The target was a protein adenylyltransferase, possibly a single domain of it.

Target sequence: MKSLEEIEEILRRHKDELHKRFGVKKIAIFGSYARGEADELSDIDILIEFERPIGWEIVDLKEYLEEILGVRVDLITKNAALSRKRLWEQIRRDIVYV

Starting minibinder sequence: SEKERIEAARKALEEALKTAPPEERESVEFLLKLAEKMSKGELTLKEFNQAIYDYLPPFGLEVMKRVMKNGKLLIPARKNQ

Everything said here about structures and binding comes from computed predictions, not from measurement.

The first candidate, Leu61Val in the binder's fourth helix, was predicted to improve binding greatly. Leucine had rested against the target's Ile58, Val59, Lys62 and Leu75, and valine kept these partners except Leu75. Elsewhere, binder Tyr53 gained a hydrogen bond to the backbone of target Phe50, while binder Asn49 lost one to target Gly55. The shorter hydrophobic side chain may have let the binder settle more comfortably. This candidate became the baseline.

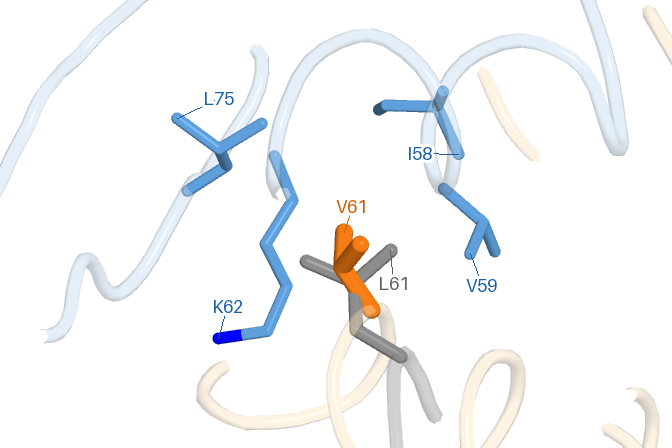
Leu61Val beside target Ile58, Val59, Lys62 and Leu75, with the old side chain in gray, the new one in orange and the target's residues in blue. Here and below, any dashes link polar atoms that lie close in one sampled model; the text follows the consensus of the predictions, so the two can differ.

With Phe48Tyr + Met64Glu, predicted binding was sharply reduced. Phe48, in the third helix, had leaned on the target's Trp56, and Met64, in the fourth, on Trp56 and Ile58. The candidate could not be placed reliably on the target. Adding a hydroxyl and a charge to a greasy patch was probably costly, though the two effects could not be separated.

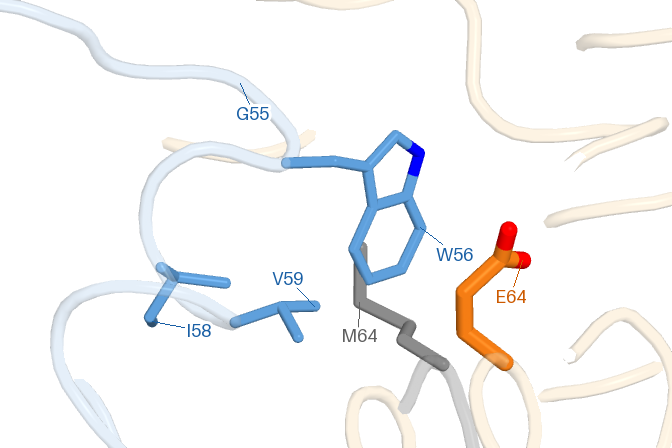
Met64Glu with target Gly55, Trp56, Ile58 and Val59.

Gln50Leu, in the third helix, was predicted to impair binding. Glutamine had only grazed the target's Pro53, whereas leucine made fuller contact with it. The contacts did not explain the loss, but they showed that more contact need not mean a better design.

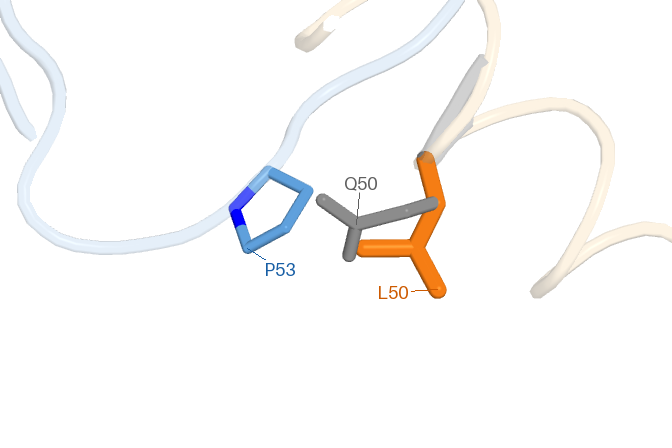
Gln50Leu next to target Pro53.

The candidate Asn49Trp + Pro57Asp was predicted to bind much more weakly. In the third helix, position 49 traded the target's Pro53 for Trp56 while staying against Gly55. In the following loop, Asp57 formed a salt bridge with target Arg84, which the proline had simply touched, but binder Glu26 lost its own bridge to that arginine. Binder Phe48 also left Trp56. The new interactions seemed to come at the expense of existing ones.

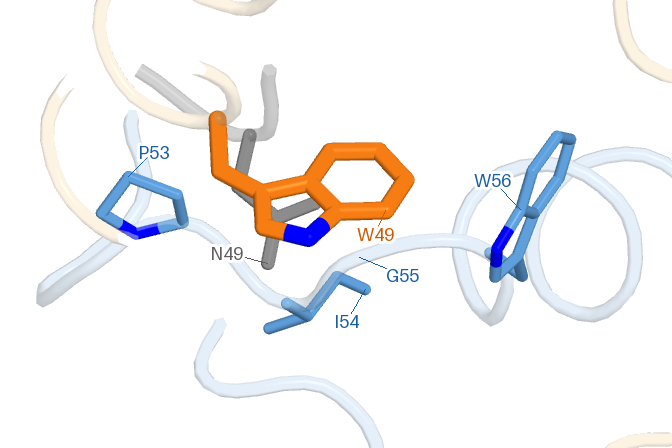
Asn49Trp among target Pro53, Ile54, Gly55 and Trp56.

Phe59Asn left predicted binding essentially unchanged. The phenylalanine, in the loop before the fourth helix, had lain against the target's Asp74, and asparagine only brushed it. An aromatic ring beside a carboxylate apparently contributed little. The baseline stayed as it was.

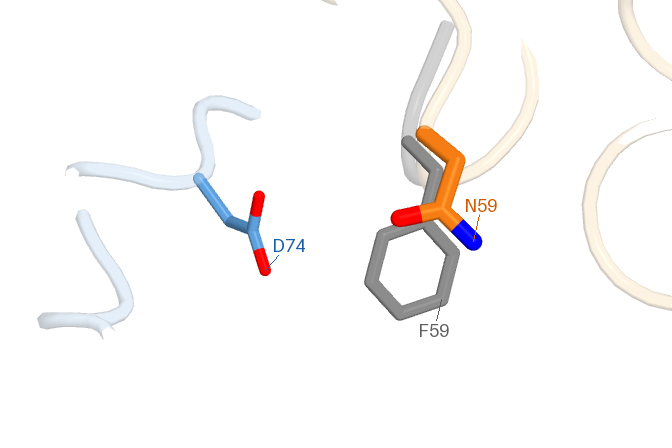
Phe59Asn next to target Asp74.

Tyr53Trp + Val61Gly was predicted to impair binding severely. Tyr53, in the third helix, had fitted among the target's Phe50, Pro53, Thr77 and Asn79, with hydrogen bonds to the Phe50 backbone and, through its own backbone, to Thr77. Val61 had covered target Ile58, Val59 and Lys62. No dependable arrangement of the complex emerged. Tryptophan lacks tyrosine's hydroxyl, and glycine removes hydrophobic contact and tends to weaken a helix, so either swap could have been responsible.

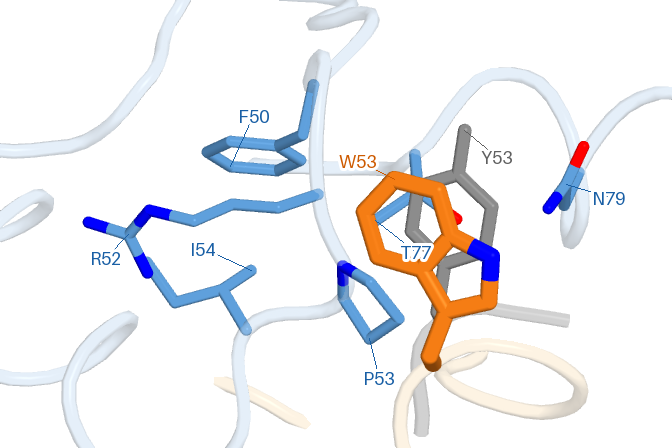
Tyr53Trp with target Phe50, Arg52, Pro53, Ile54, Thr77 and Asn79.

Predicted binding also fell steeply with Met64Trp. The tryptophan touched the target's Val59 in place of methionine's partners, Trp56 and Ile58. Binder Val67 came away from Trp56 as well, and binder Tyr53 lost its hydrogen bond to target Phe50. A broad, rigid ring probably could not fit where the slender methionine had.

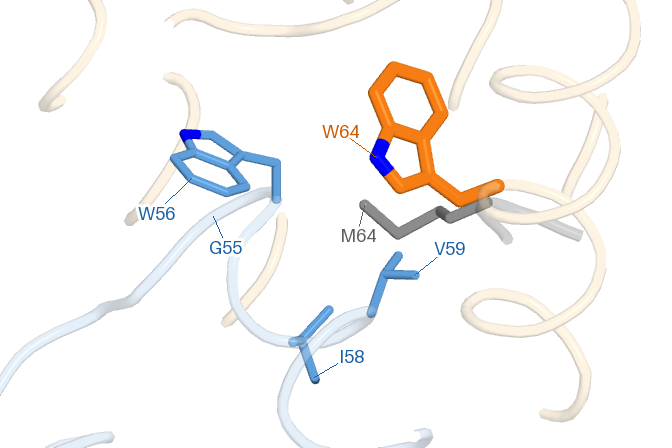
Met64Trp with target Gly55, Trp56, Ile58 and Val59.

For Lys69Glu, in the fourth helix, predicted binding was about the same, and the swap was not kept. It replaced a salt bridge to the target's Glu63 with a pair of nearby negative charges. Tolerance of such a reversal suggested an exposed site where water screened the charges.

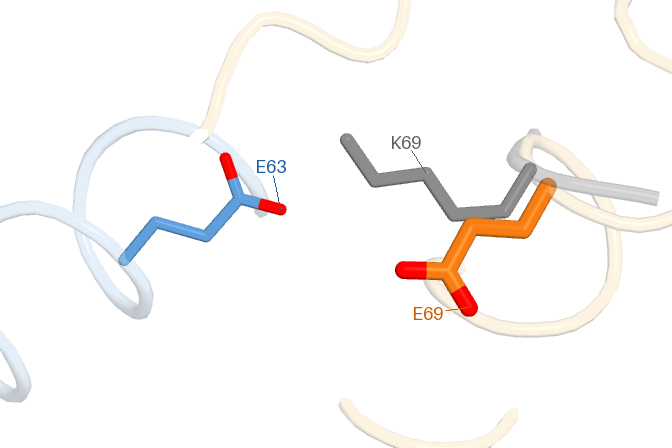
Lys69Glu near target Glu63.

Phe48Leu + Asp54Tyr, both in the third helix, was predicted to bind far more weakly. Leucine scarcely reached the target's Trp56, which the phenylalanine had met fully. Asp54 had hydrogen bonded to target Asn79 and, backbone to backbone, to Ala80, whereas tyrosine merely lay against Asn79. Binder Tyr53 switched its hydrogen bond from target Phe50 to Asn79. Both swaps gave up interactions, so neither could be blamed alone.

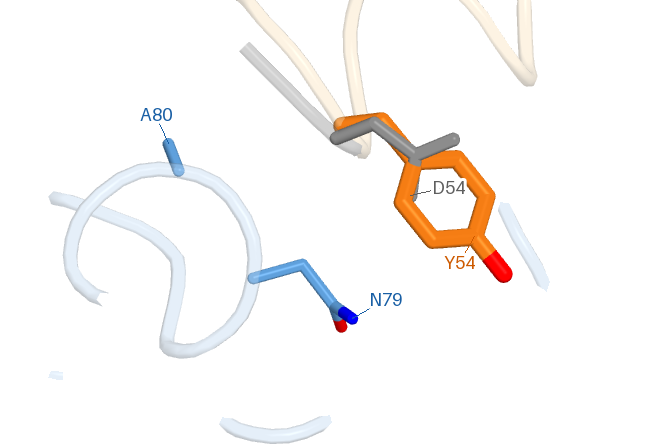
Asp54Tyr beside target Asn79 and Ala80.

Predicted binding was greatly reduced by Glu26Trp + Met64Asp. Glu26, in the second helix, had formed a salt bridge with the target's Arg84, and Met64 had sat against Trp56 and Ile58. The candidate's position on the target became uncertain. A carboxylate at 64 again seemed ill suited to these nonpolar neighbours, although the removal of Glu26 may have contributed.

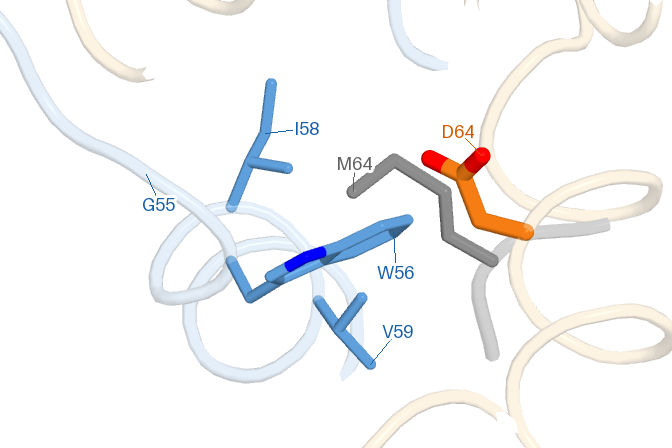
Met64Asp with target Gly55, Trp56, Ile58 and Val59.

Met64Val was predicted to impair binding heavily. Valine still touched the target's Trp56 but exchanged Ile58 for Val59, and binder Val67 and Met68 both lost contact with Trp56. Taken with the tryptophan result, this suggested that hydrophobicity was not enough at position 64, and that methionine's reach and flexibility mattered.

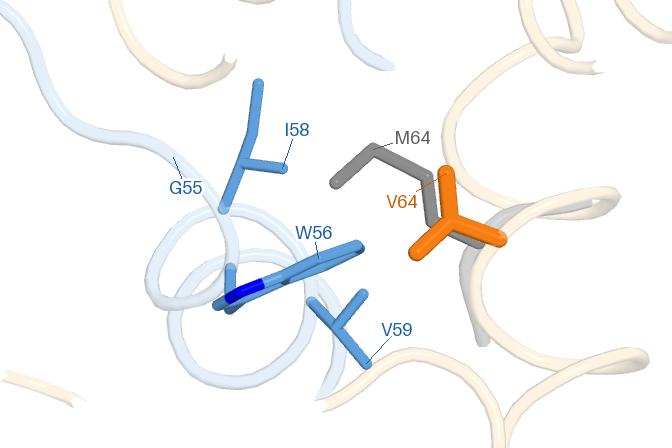
Met64Val with target Gly55, Trp56, Ile58 and Val59.

With Asp54Glu + Pro58Thr, predicted binding dropped markedly. Asp54 had bonded to the target's Asn79 and Ala80, while Pro58, in the loop, had nestled against Ile76, Arg84 and Leu87. The modelling found no trustworthy placement for this candidate. A longer acid might have missed its partner, or the loop might have lost its shape without proline.

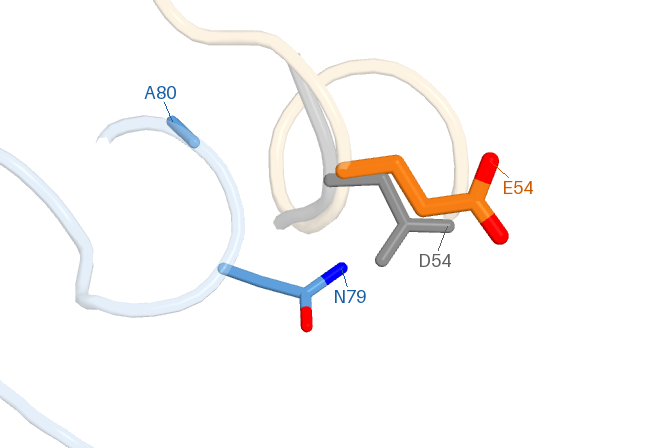
Asp54Glu beside target Asn79 and Ala80.

Phe59Asn + Met68Lys was predicted to improve binding. Asn59 again made only slight contact with the target's Asp74. In the fourth helix, Met68 had touched target Trp56 and Val59, and lysine instead formed a salt bridge with Asp60. Since Phe59Asn alone had been neutral, the gain probably came from Lys68, whose long side chain suited the border between a hydrophobic patch and an acid. Both swaps entered the baseline.

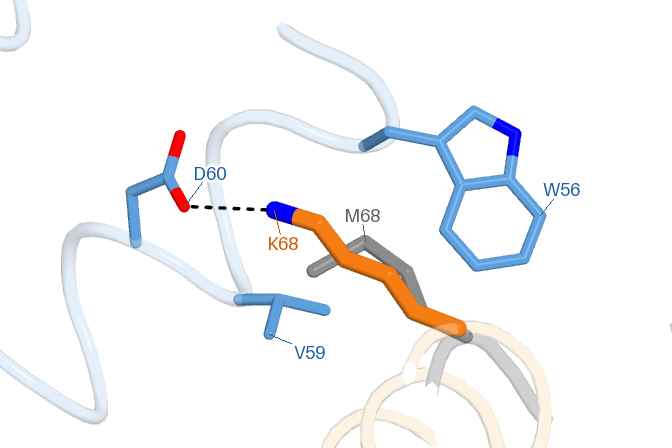
Met68Lys with target Trp56, Val59 and Asp60.

The candidate Tyr55Trp, in the third helix, was predicted to bind more tightly. Tryptophan kept the backbone hydrogen bond to the target's Arg84 but dropped tyrosine's contact with Ser83. Around it, binder Asn49 gained a hydrogen bond to the backbone of target Pro53, binder Tyr53 reached target Glu49, and binder Leu56 met target Ile58. The binder's Glu26 salt bridge and Asp54 backbone bond were lost. The benefit therefore seemed indirect, perhaps a small shift in how the binder sat. Trp55 was carried forward.

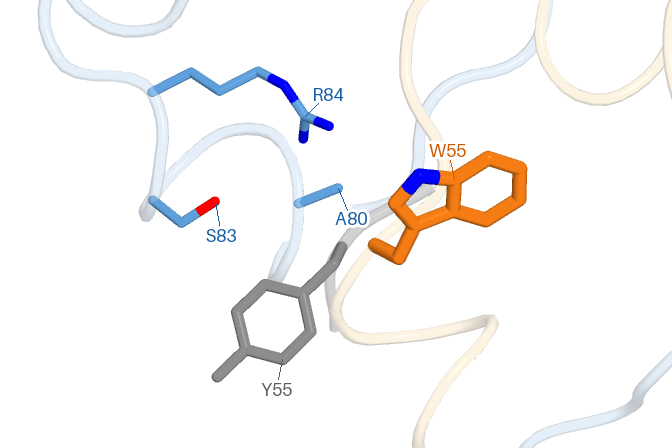
Tyr55Trp near target Ala80, Ser83 and Arg84.

Leu74Tyr + Ile75Tyr was predicted to impair binding greatly. Neither original residue, in the loop after the fourth helix, had touched the target consistently, yet the candidate yielded no credible bound arrangement. Interface contacts offered no explanation, though neighbouring bulky rings might have disturbed the binder's own structure.

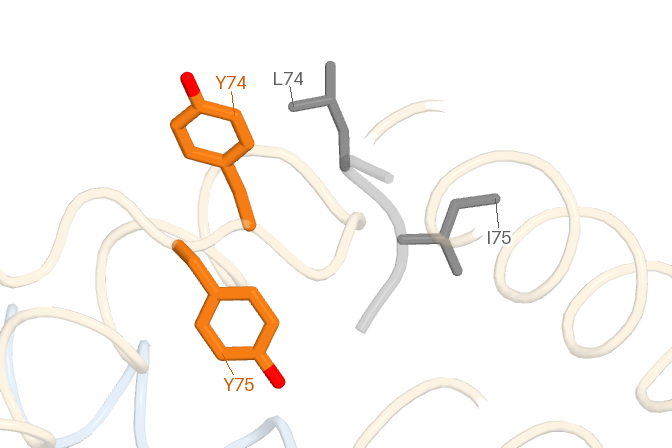
Leu74Tyr + Ile75Tyr laid onto the earlier design's pose, with no target residue close enough to be drawn.

Predicted binding was much reduced by Gln50Ala. Glutamine had lightly touched the target's Pro53 and Asn79, and alanine kept only a faint contact with Pro53. So small a change hardly accounted for the result. Since leucine had also done worse, glutamine's combination of length and polarity may have mattered.

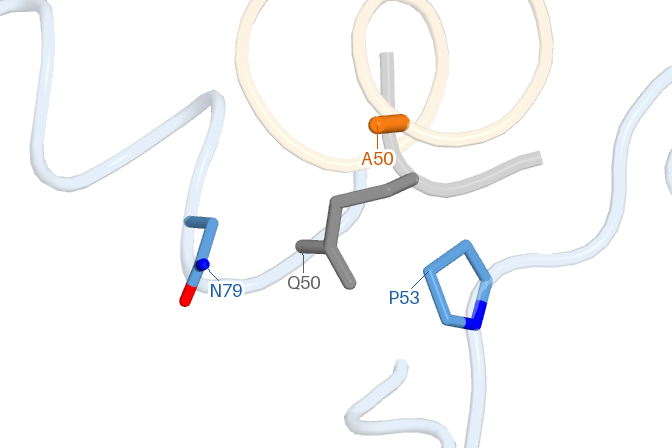
Gln50Ala near target Pro53 and Asn79.

Gln50Ala + Leu74Tyr was likewise predicted to bind far more weakly. Ala50 again just skimmed the target's Pro53, and Tyr74, like the leucine, found no lasting partner on the target. Binder Glu26 regained its salt bridge to target Arg84, but binder Asn49 lost its hydrogen bond to target Pro53. Gln50Ala had caused a large loss by itself, so this showed only that Tyr74 did not rescue it.

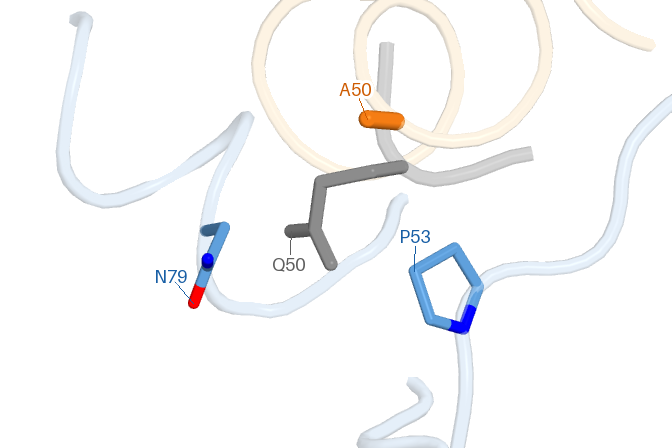
Gln50Ala, from the candidate also carrying Leu74Tyr, near target Pro53 and Asn79.

With Asn59Lys + Ile75Tyr, predicted binding was improved. Lys59 kept asparagine's backbone hydrogen bond to the target's Asp74 and added a salt bridge to Asp43. Tyr75 lay against target Trp56, where isoleucine had made no consistent contact, and nearby binder Ala77 reached target Glu57. A positive charge among acids and a ring beside tryptophan were both plausible gains, but neither was isolated. Tyr75 was evidently tolerated when Leu74 remained. Both swaps were kept.

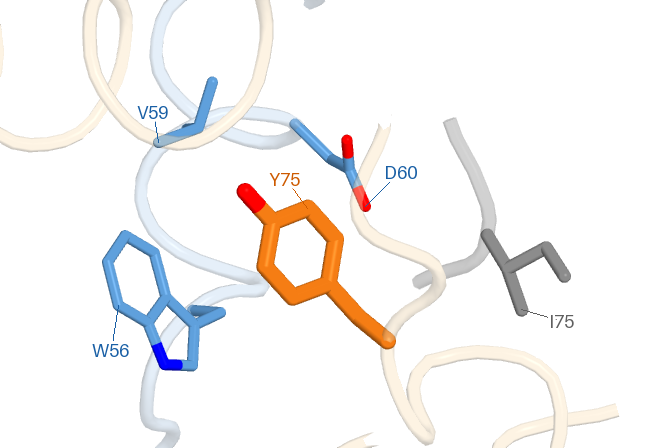
Ile75Tyr with target Trp56, Val59 and Asp60, the old binder laid onto the new pose.

That last candidate was the best overall, carrying Tyr55Trp + Phe59Lys + Leu61Val + Met68Lys + Ile75Tyr relative to the start. Its interface was modelled with confidence, and it was predicted to bind far more tightly than the starting design.

Final sequence: SEKERIEAARKALEEALKTAPPEERESVEFLLKLAEKMSKGELTLKEFNQAIYDWLPPKGVEVMKRVKKNGKLLYPARKNQ

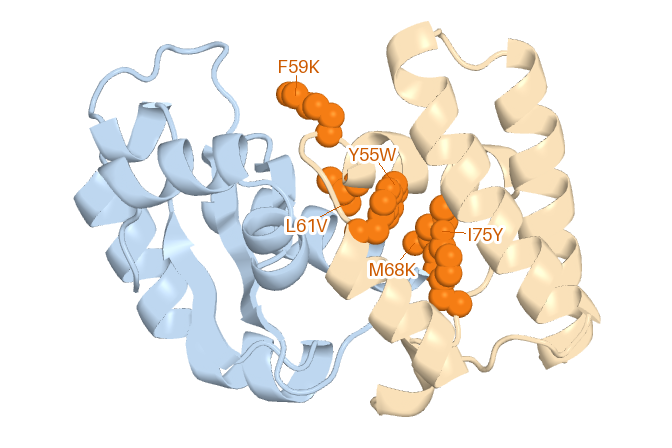
The final complex, with the target in pale blue, the binder in pale orange and the side chains that differ from the start as orange spheres.

The predictions favored, above all, a well-fitted hydrophobic cover for the target's Trp56 and Ile58. Binder Leu13, Phe48, Met64, Val67, Leu73 and Tyr75 surrounded Trp56, while Leu56, Val61 and Met64 met Ile58. Shape counted here: position 64 did best with flexible methionine, and position 61 preferred valine to leucine.

Next to this patch, the favored designs kept a hydrogen-bonding region. Binder Asn49 bonded to the backbone of target Pro53 and Gly55, Tyr53 to target Phe50 and Thr77, and Asp54 to target Asn79. They also kept Gln50, had tryptophan at 55, and held Pro58 against target Ile76 and Leu87. At the margins, they placed lysines at binder positions 59 and 68, facing target Asp43 and Asp60, while binder Glu62 paired with target Lys62 and Arg72. The charge at binder position 69 mattered little.

The predictions argued against bulky or short replacements for Met64, and against leucine or alanine at 50. Acids at 64, tyrosine at 74, and replacements at 48, 49, 53, 54 or 58 also appeared only in poorer candidates, but always alongside another swap, so those warnings were less certain.